# Editing an antibody Fv against the hydrogenase assembly chaperone HypC/HupF

The starting design was an antibody Fv with no reliably predicted way of sitting on its target, the hydrogenase assembly chaperone HypC/HupF from the Methanomada group. Every structure here was computed, and every verdict on binding was drawn from those models rather than from measurement.

Target sequence: MCLAIPSKVIDIFEEDGEKYAVAEYKGVKQKAKLALLEDVNVGDYVLIHTGYALEKLSEEDAKITLDTWEELFDALDEMEGKNENINVPEDLKEIMKKE

Starting design: VH: EVQLVESGGGLVQPGGSLRLSCAASGFKVSSSIMNWVRQAPGKGLEWVGEIYGSTEDGTTHYAESVKGRFTISRDDSKNSLYLQMNSLKTEDTAVYYCAREHVRVIGLIDDKYEEDPWGQGTTVTVSS VL: DIVMTQTPLSLSVTPGQPASISCKSSQSLPRILGRMVLNWVLQKPGQSPQRLIYEASKRDSGVPDRFSGSGSGTDFTLKISRVEAEDVGVYYCMQLNGHWTFGQGTKLEIK

Computed backbone of the complex, before any changes:
Amino acid sequence: MCLAIPSKVIDIFEEDGEKYAVAEYKGVKQKAKLALLEDVNVGDYVLIHTGYALEKLSEEDAKITLDTWEELFDALDEMEGKNENINVPEDLKEIMKKE
Amino acid sequence: EVQLVESGGGLVQPGGSLRLSCAASGFKVSSSIMNWVRQAPGKGLEWVGEIYGSTEDGTTHYAESVKGRFTISRDDSKNSLYLQMNSLKTEDTAVYYCAREHVRVIGLIDDKYEEDPWGQGTTVTVSS
Amino acid sequence: DIVMTQTPLSLSVTPGQPASISCKSSQSLPRILGRMVLNWVLQKPGQSPQRLIYEASKRDSGVPDRFSGSGSGTDFTLKISRVEAEDVGVYYCMQLNGHWTFGQGTKLEIK
């Protein structure tokens, strides 16, 4: 399953005329093109999917989204050993289907 | 071909200063996260610090053992990385390496192996 | 800081025999979207370090297939199925979650 995870921009650079961000989530870094966004700065939160930053998030929205995804990841980890249903929030299930 | 060449090492007395250089080719230091790593004689590898590739003076971070004494910088026009070492101590004696951190694009694009060689290192000896 | 602990610190192997090196991290290293932030490097005598394995299990170009990496969470392993004389040197695990930290190194020798 490929989910767009909110990540904090830690670096911005230009390569071959294209702007990129390096963003991190829990210390794991990924690189994404900024071609679809304007005014992205270091410290901003962005949603990254398929190698592109798709949306800039406010700090408040990023925190809410990350808390929701932390719940999802915790629930998925628990499923690994139990083969039981878990209460995944319905709005998050809908986001997962779009992915 | 990706290549890193360190230089500027030498013998220096405690309290002295020395500036190391790392010349890069095959990629741009301005588009990369670059690191300094050192290895004291007979010891393992120790991270020294990093510099990001942002277009305005890259963000730097340092190991606690060198913070306040060492400064990482770069010159994008020369595609070079620098380590300014001040207030040197005998425990700073080491071979110093520069290295690139590979950061991959995640998504539908296949991950490609990318060369990330280390340089040959440059030796710093701090001794009276 | 994430502490990386290698065992053994020294290993003496008859040529042609297997070798195994363990690396433990003080914190679970995340796997995010298939990314794993653990590498293995080899420093041959008199040489600079060279990357062997990235993302815990992927071999660098030119690394023989007798080298394999595995593991997740806090426990990682490098295996050499048949040790050759050219494999001598010091093996380090390193984690890249945040700034880099290295294990103490495992010296591999031929006996």

Binder residues carry H: for the heavy chain or L: for the light chain, and residues without a prefix belong to the target. Numbering runs sequentially along each chain rather than following an antibody scheme.

1. The first step put methionine in place of H:Tyr52 in CDR-H2, glutamine in place of H:Ile106 in CDR-H3 and tyrosine in place of L:Leu33 in CDR-L1. Without a dependable pose, the old residues had no assignable partners. Predicted binding was essentially unchanged, and the starting sequence remained the working design. The variant found no settled position either.

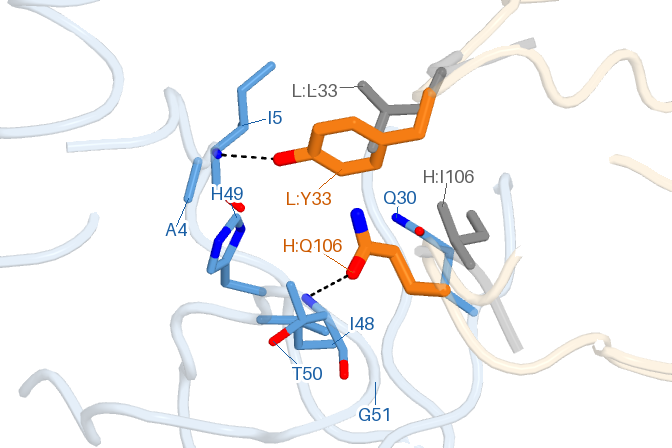
Glutamine in place of H:Ile106 and tyrosine in place of L:Leu33, with old side chains gray, new ones orange and target residues, including Ile5, Gln30 and Thr50, blue. Throughout, dashed lines are the polar contacts of just the one model drawn; a bond that most other predictions lack is treated as absent in the text.

2. Tryptophan went in place of L:Asn97, a CDR-L3 residue whose contacts were likewise undefined. The edit was predicted to weaken binding and was dropped. A large indole is a drastic replacement for a small amide, but the placement was too uncertain to show a cause.

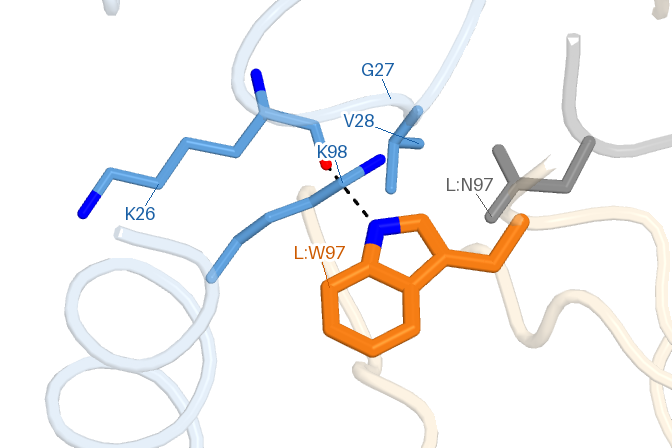
Tryptophan in place of L:Asn97, drawn with target Lys26, Gly27 and Val28.

3. Serine in place of H:Leu108 exchanged a hydrophobic CDR-H3 side chain, with no established partner, for a small polar one. The predicted effect was neutral, and the edit was not kept. The Fv still lacked a trustworthy pose.

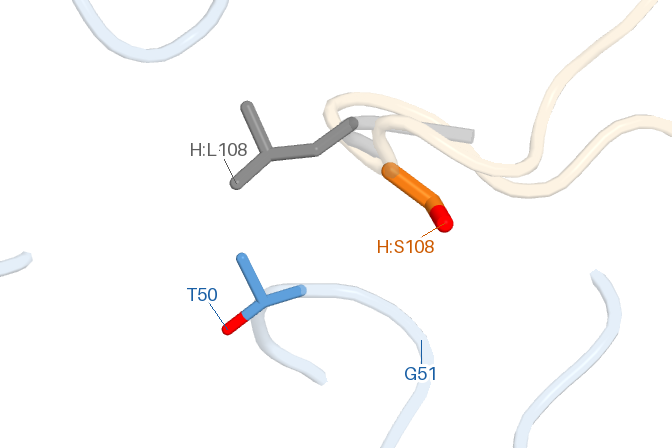
Serine in place of H:Leu108, drawn with target Thr50 and Gly51.

4. Tryptophan in place of H:Ile33 in CDR-H1 came with serine in place of H:Gly53 in CDR-H2, both at positions without defined contacts. This variant was expected to be a weaker binder and was set aside. With no reliable geometry, the loss could not be traced to either edit.

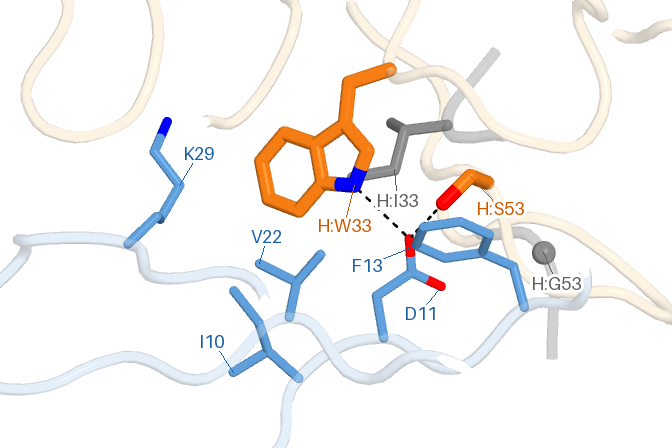
Tryptophan in place of H:Ile33 and serine in place of H:Gly53, drawn with target Asp11, Phe13, Val22 and Lys29.

5. This step put aspartate in place of H:Leu108, methionine in place of L:Gly34 in CDR-L1 and proline in place of L:Gly98 in CDR-L3, none of which had known partners. Together they were predicted to strengthen binding greatly, and all three entered the working design. The Fv now took a definite pose, in which the backbone of L:Pro98 hydrogen-bonded to Lys29, while H:Asp108 and L:Met34 made no persistent target contact. Replacing flexible glycines may have steadied the light-chain loops, although no single edit can take the credit. Serine at H:108 had changed little, so merely losing that leucine probably was not enough.

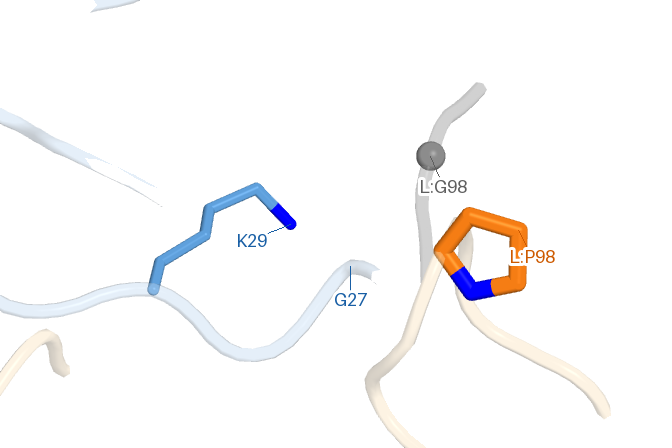
Proline in place of L:Gly98, with target Gly27 and Lys29.

6. Arginine went in place of H:Tyr52, which lay against Ile10 and Asp11, and tyrosine in place of H:Glu101, a CDR-H3 residue salt-bridged to Lys29. The pair was predicted to destabilize the complex severely and was discarded. The Fv could no longer be placed with confidence. Removing an acid and adding a base near a lysine plausibly spoiled the charge match, though lost aromatic packing may also have mattered.

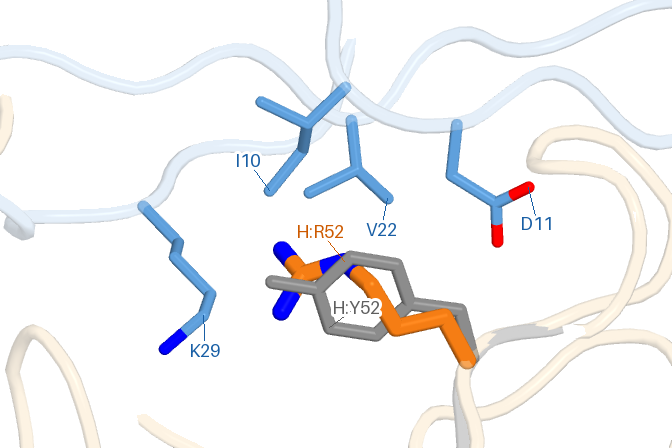
Arginine in place of H:Tyr52, laid onto the earlier design's pose, with target Ile10, Asp11 and Lys29.

7. Valine in place of L:Leu33 shortened a side chain that rested on Tyr25 and Phe73. By the model, the variant was about as likely to bind, so leucine stayed. Valine reached the same rings. Elsewhere, H:Ser54 and H:Arg104 gained backbone hydrogen bonds to Asp11 and Lys29 respectively, and H:Glu101 packed against Lys29, while H:Ser31 lost touch with Glu15 and L:Asn97 lost its bond to the Lys26 backbone. These changes may have roughly cancelled.

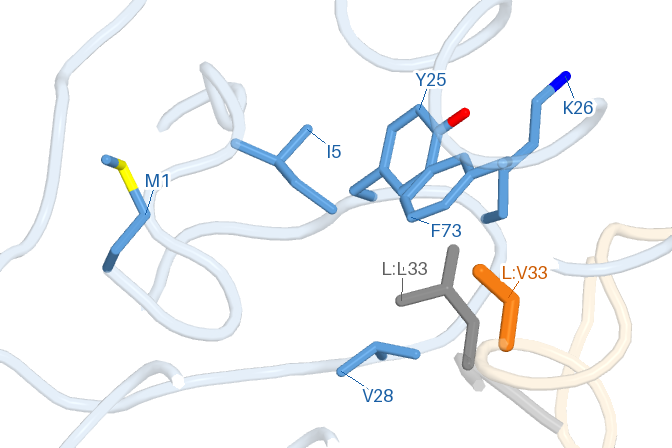
Valine in place of L:Leu33, with target Tyr25, Val28 and Phe73.

8. Proline went in place of H:Arg104 in CDR-H3, whose main chain hydrogen-bonded to that of Lys31. The predicted effect was positive, and the proline was carried forward. The bond survived, as it can when proline takes part through its carbonyl, although a salt bridge between L:Arg35 and Glu80 disappeared. The contacts alone do not explain the gain. The ring may have held the loop in its bound shape, or removing a positive charge near Lys29 and Lys31 may have helped.

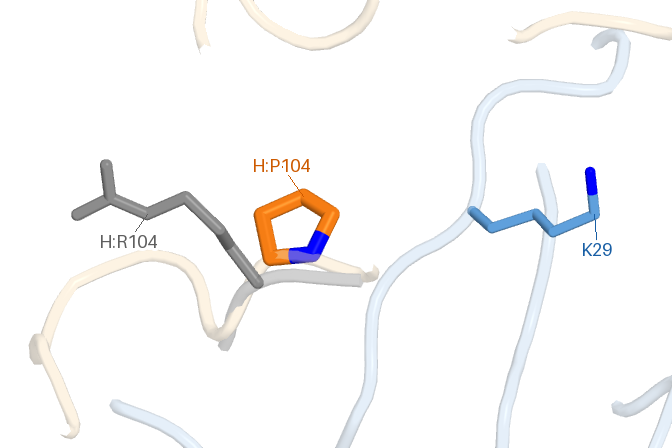
Proline in place of H:Arg104, with target Lys29.

9. Tryptophan in place of H:Ile33 was now paired with glutamine in place of L:Asn97. The isoleucine leaned on Lys29, while the asparagine hydrogen-bonded to the Lys26 backbone and fitted against Gly27 and Val28. A much weaker binder was expected, and neither edit was retained. Tryptophan spread across Ile10, Asp11, Val22 and Lys29 and hydrogen-bonded to Asp11, and L:Leu33 picked up Val28. Glutamine kept Gly27 but left Lys26 and Val28 to touch and hydrogen-bond to Lys29. The longer amide may have fitted the target's loop poorly, or the indole may have crowded the site. Either way, broader contact did not mean a better prediction.

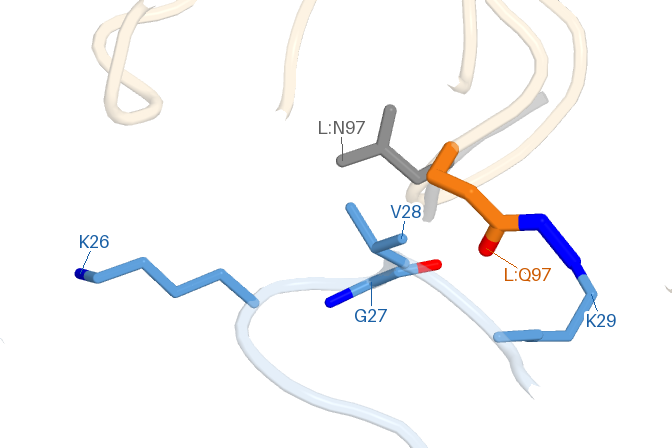
Glutamine in place of L:Asn97, with target Lys26, Gly27, Val28 and Lys29.

10. Isoleucine in place of H:Val105 enlarged a CDR-H3 residue lying against Lys31. Modelled binding hardly moved, and the working design kept its valine. Isoleucine met the same lysine, suggesting that the extra carbon found nothing useful to fill.

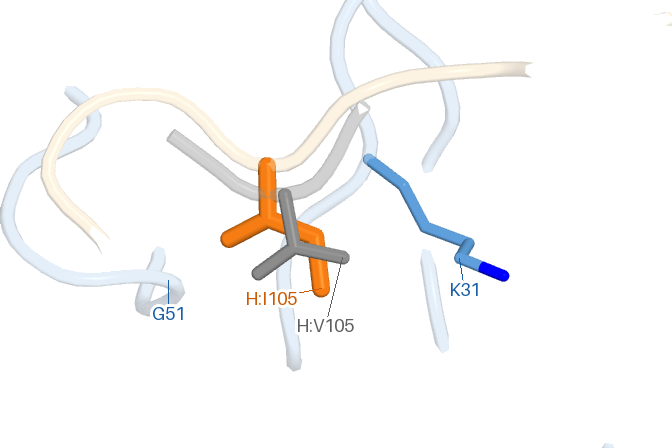
Isoleucine in place of H:Val105, with target Lys31 and Gly51.

11. Serine went in place of H:Gly53, whose backbone hydrogen-bonded to Asp11, and asparagine in place of H:Tyr113, a CDR-H3 residue with no lasting target contact. The combination was predicted to stabilize the complex and became the working design. Serine preserved the backbone bond and also engaged Asp11 through its hydroxyl, whereas H:Asn113 found no regular partner. A small donor suits a carboxylate, making serine the more obvious explanation, but an indirect contribution from the asparagine cannot be excluded. The same serine had been part of an unfavorable pair in step 4, alongside H:Trp33 and before any pose was established.

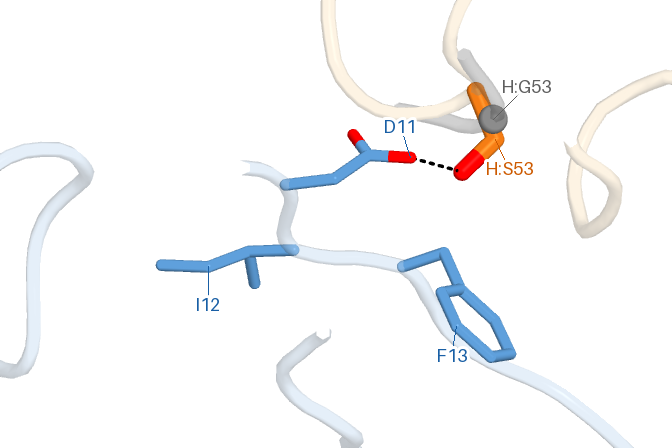
Serine in place of H:Gly53, with target Asp11, Ile12 and Phe13.

12. Isoleucine was put in place of both H:Val103 and H:Val105 in CDR-H3. The former nestled among Val22, Lys29, Gln30 and Lys31, and the latter touched Lys31. No real change in binding was predicted, so both valines remained. H:Ile103 kept the same neighbors, and H:Ile105 now reached Gly51 as well. This surface apparently tolerated slightly larger branched side chains without rewarding them.

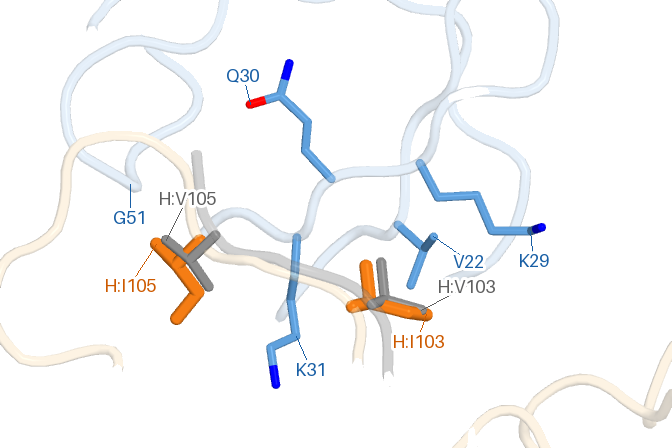
Isoleucine in place of H:Val103 and H:Val105, with target Val22, Lys29, Gln30, Lys31 and Gly51.

13. In CDR-L1, aspartate went in place of L:Pro30, which sat against Phe73, and threonine in place of L:Val37, which touched Val28. The predicted effect was strongly negative, and both were dropped. Those contacts persisted and the aspartate formed a salt bridge with Lys26, but it also lay close to the like-charged Asp77, and H:Val103 lost Val22. Repulsion, a looser loop or a hydroxyl against a hydrophobic surface could each have outweighed the new ion pair.

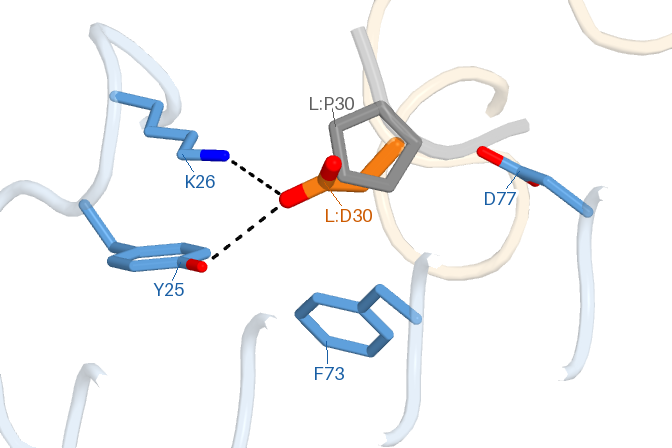
Aspartate in place of L:Pro30, with target Lys26, Phe73 and Asp77.

14. Proline in place of L:Arg31 in CDR-L1 accompanied glutamine in place of L:Asn97. The arginine lay against Asp77 and bonded to it through its backbone, while the asparagine held the stretch from Lys26 to Val28. The model made this variant less likely to bind, and it was not adopted. The pose shifted, L:Pro31 had no steady partner, glutamine touched only Gly27, and L:Ile32 came away from Phe73. Proline has no backbone NH to offer a carboxylate, which probably cost the Asp77 bond, though the glutamine may share responsibility for the outcome.

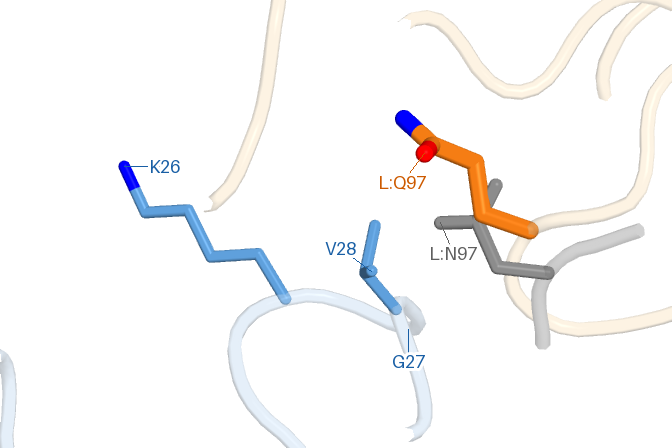
Glutamine in place of L:Asn97, with target Lys26, Gly27 and Val28.

15. Methionine went in place of H:Ser53, asparagine in place of H:Gly107 in CDR-H3 and tyrosine in place of L:Arg31. The serine had bonded to Asp11 and the arginine to Asp77, while the glycine had no consistent contact. These edits were predicted to weaken binding sharply, and the working design stood. In a shifted pose, methionine kept the backbone bond and reached Phe13 and Val22, but the side-chain bond to Asp11 was gone. Neither H:Asn107 nor L:Tyr31 held the target steadily. L:Ile32 gained Tyr25, but H:Ser31 lost Phe13, H:Val103 lost Val22 and L:Leu29 lost Lys26. Disturbing both aspartate anchors may have let the Fv slide.

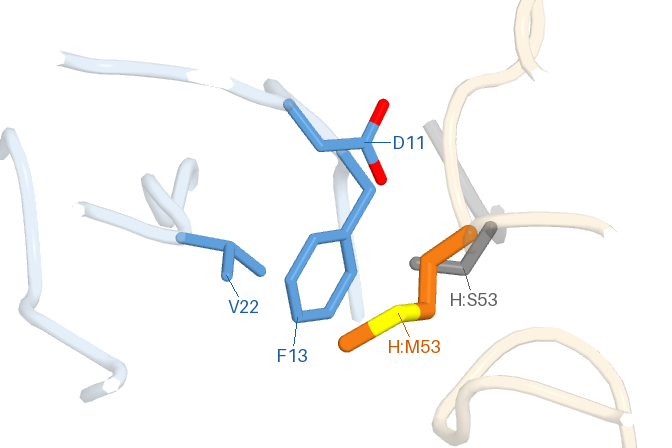
Methionine in place of H:Ser53, with the old binder laid onto the new pose beside target Asp11, Phe13 and Val22.

The best design overall came from step 11 and differed from the start by H:Ser53, H:Pro104, H:Asp108, H:Asn113, L:Met34 and L:Pro98. It was expected to be a far stronger binder than the starting Fv, although its interface was modelled with only moderate confidence.

Final design: VH: EVQLVESGGGLVQPGGSLRLSCAASGFKVSSSIMNWVRQAPGKGLEWVGEIYSSTEDGTTHYAESVKGRFTISRDDSKNSLYLQMNSLKTEDTAVYYCAREHVPVIGDIDDKNEEDPWGQGTTVTVSS VL: DIVMTQTPLSLSVTPGQPASISCKSSQSLPRILMRMVLNWVLQKPGQSPQRLIYEASKRDSGVPDRFSGSGSGTDFTLKISRVEAEDVGVYYCMQLNPHWTFGQGTKLEIK

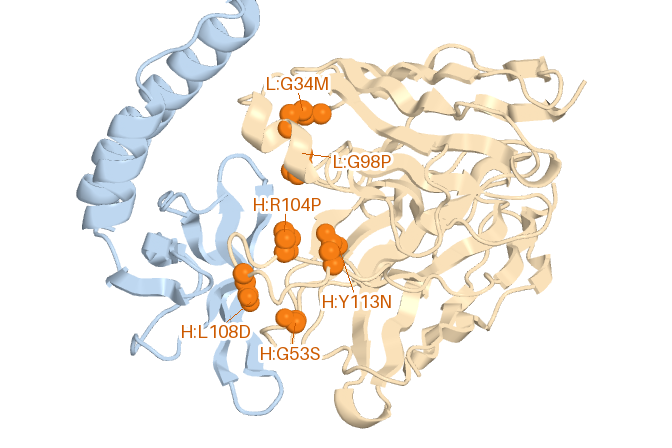
The whole final complex, with the target pale blue, the binder pale orange and the side chains that differ from the start as orange spheres.

The predictions favored a binder that gripped the target's strands around Lys29, with an acid at H:101, an aromatic ring at H:52 and modest branched hydrophobes at H:33, H:103 and H:105. They favored small hydroxyl side chains at H:53 and H:54 for Asp11, and proline at H:104 and L:98, where the backbone did the bonding. In the light chain, the preferred design offered a short amide at L:97 to the Lys26 backbone, nonpolar residues at L:30, L:32 and L:33 to Phe73, valine at L:37 to Val28, and arginine at L:31 to Asp77. Many of these preferences rested on combined edits and so remain tentative. By the same predictions, the things to avoid were added bulk at H:33 or L:97, a long side chain at H:53, an acid beside Asp77 and the loss of the acid facing Lys29.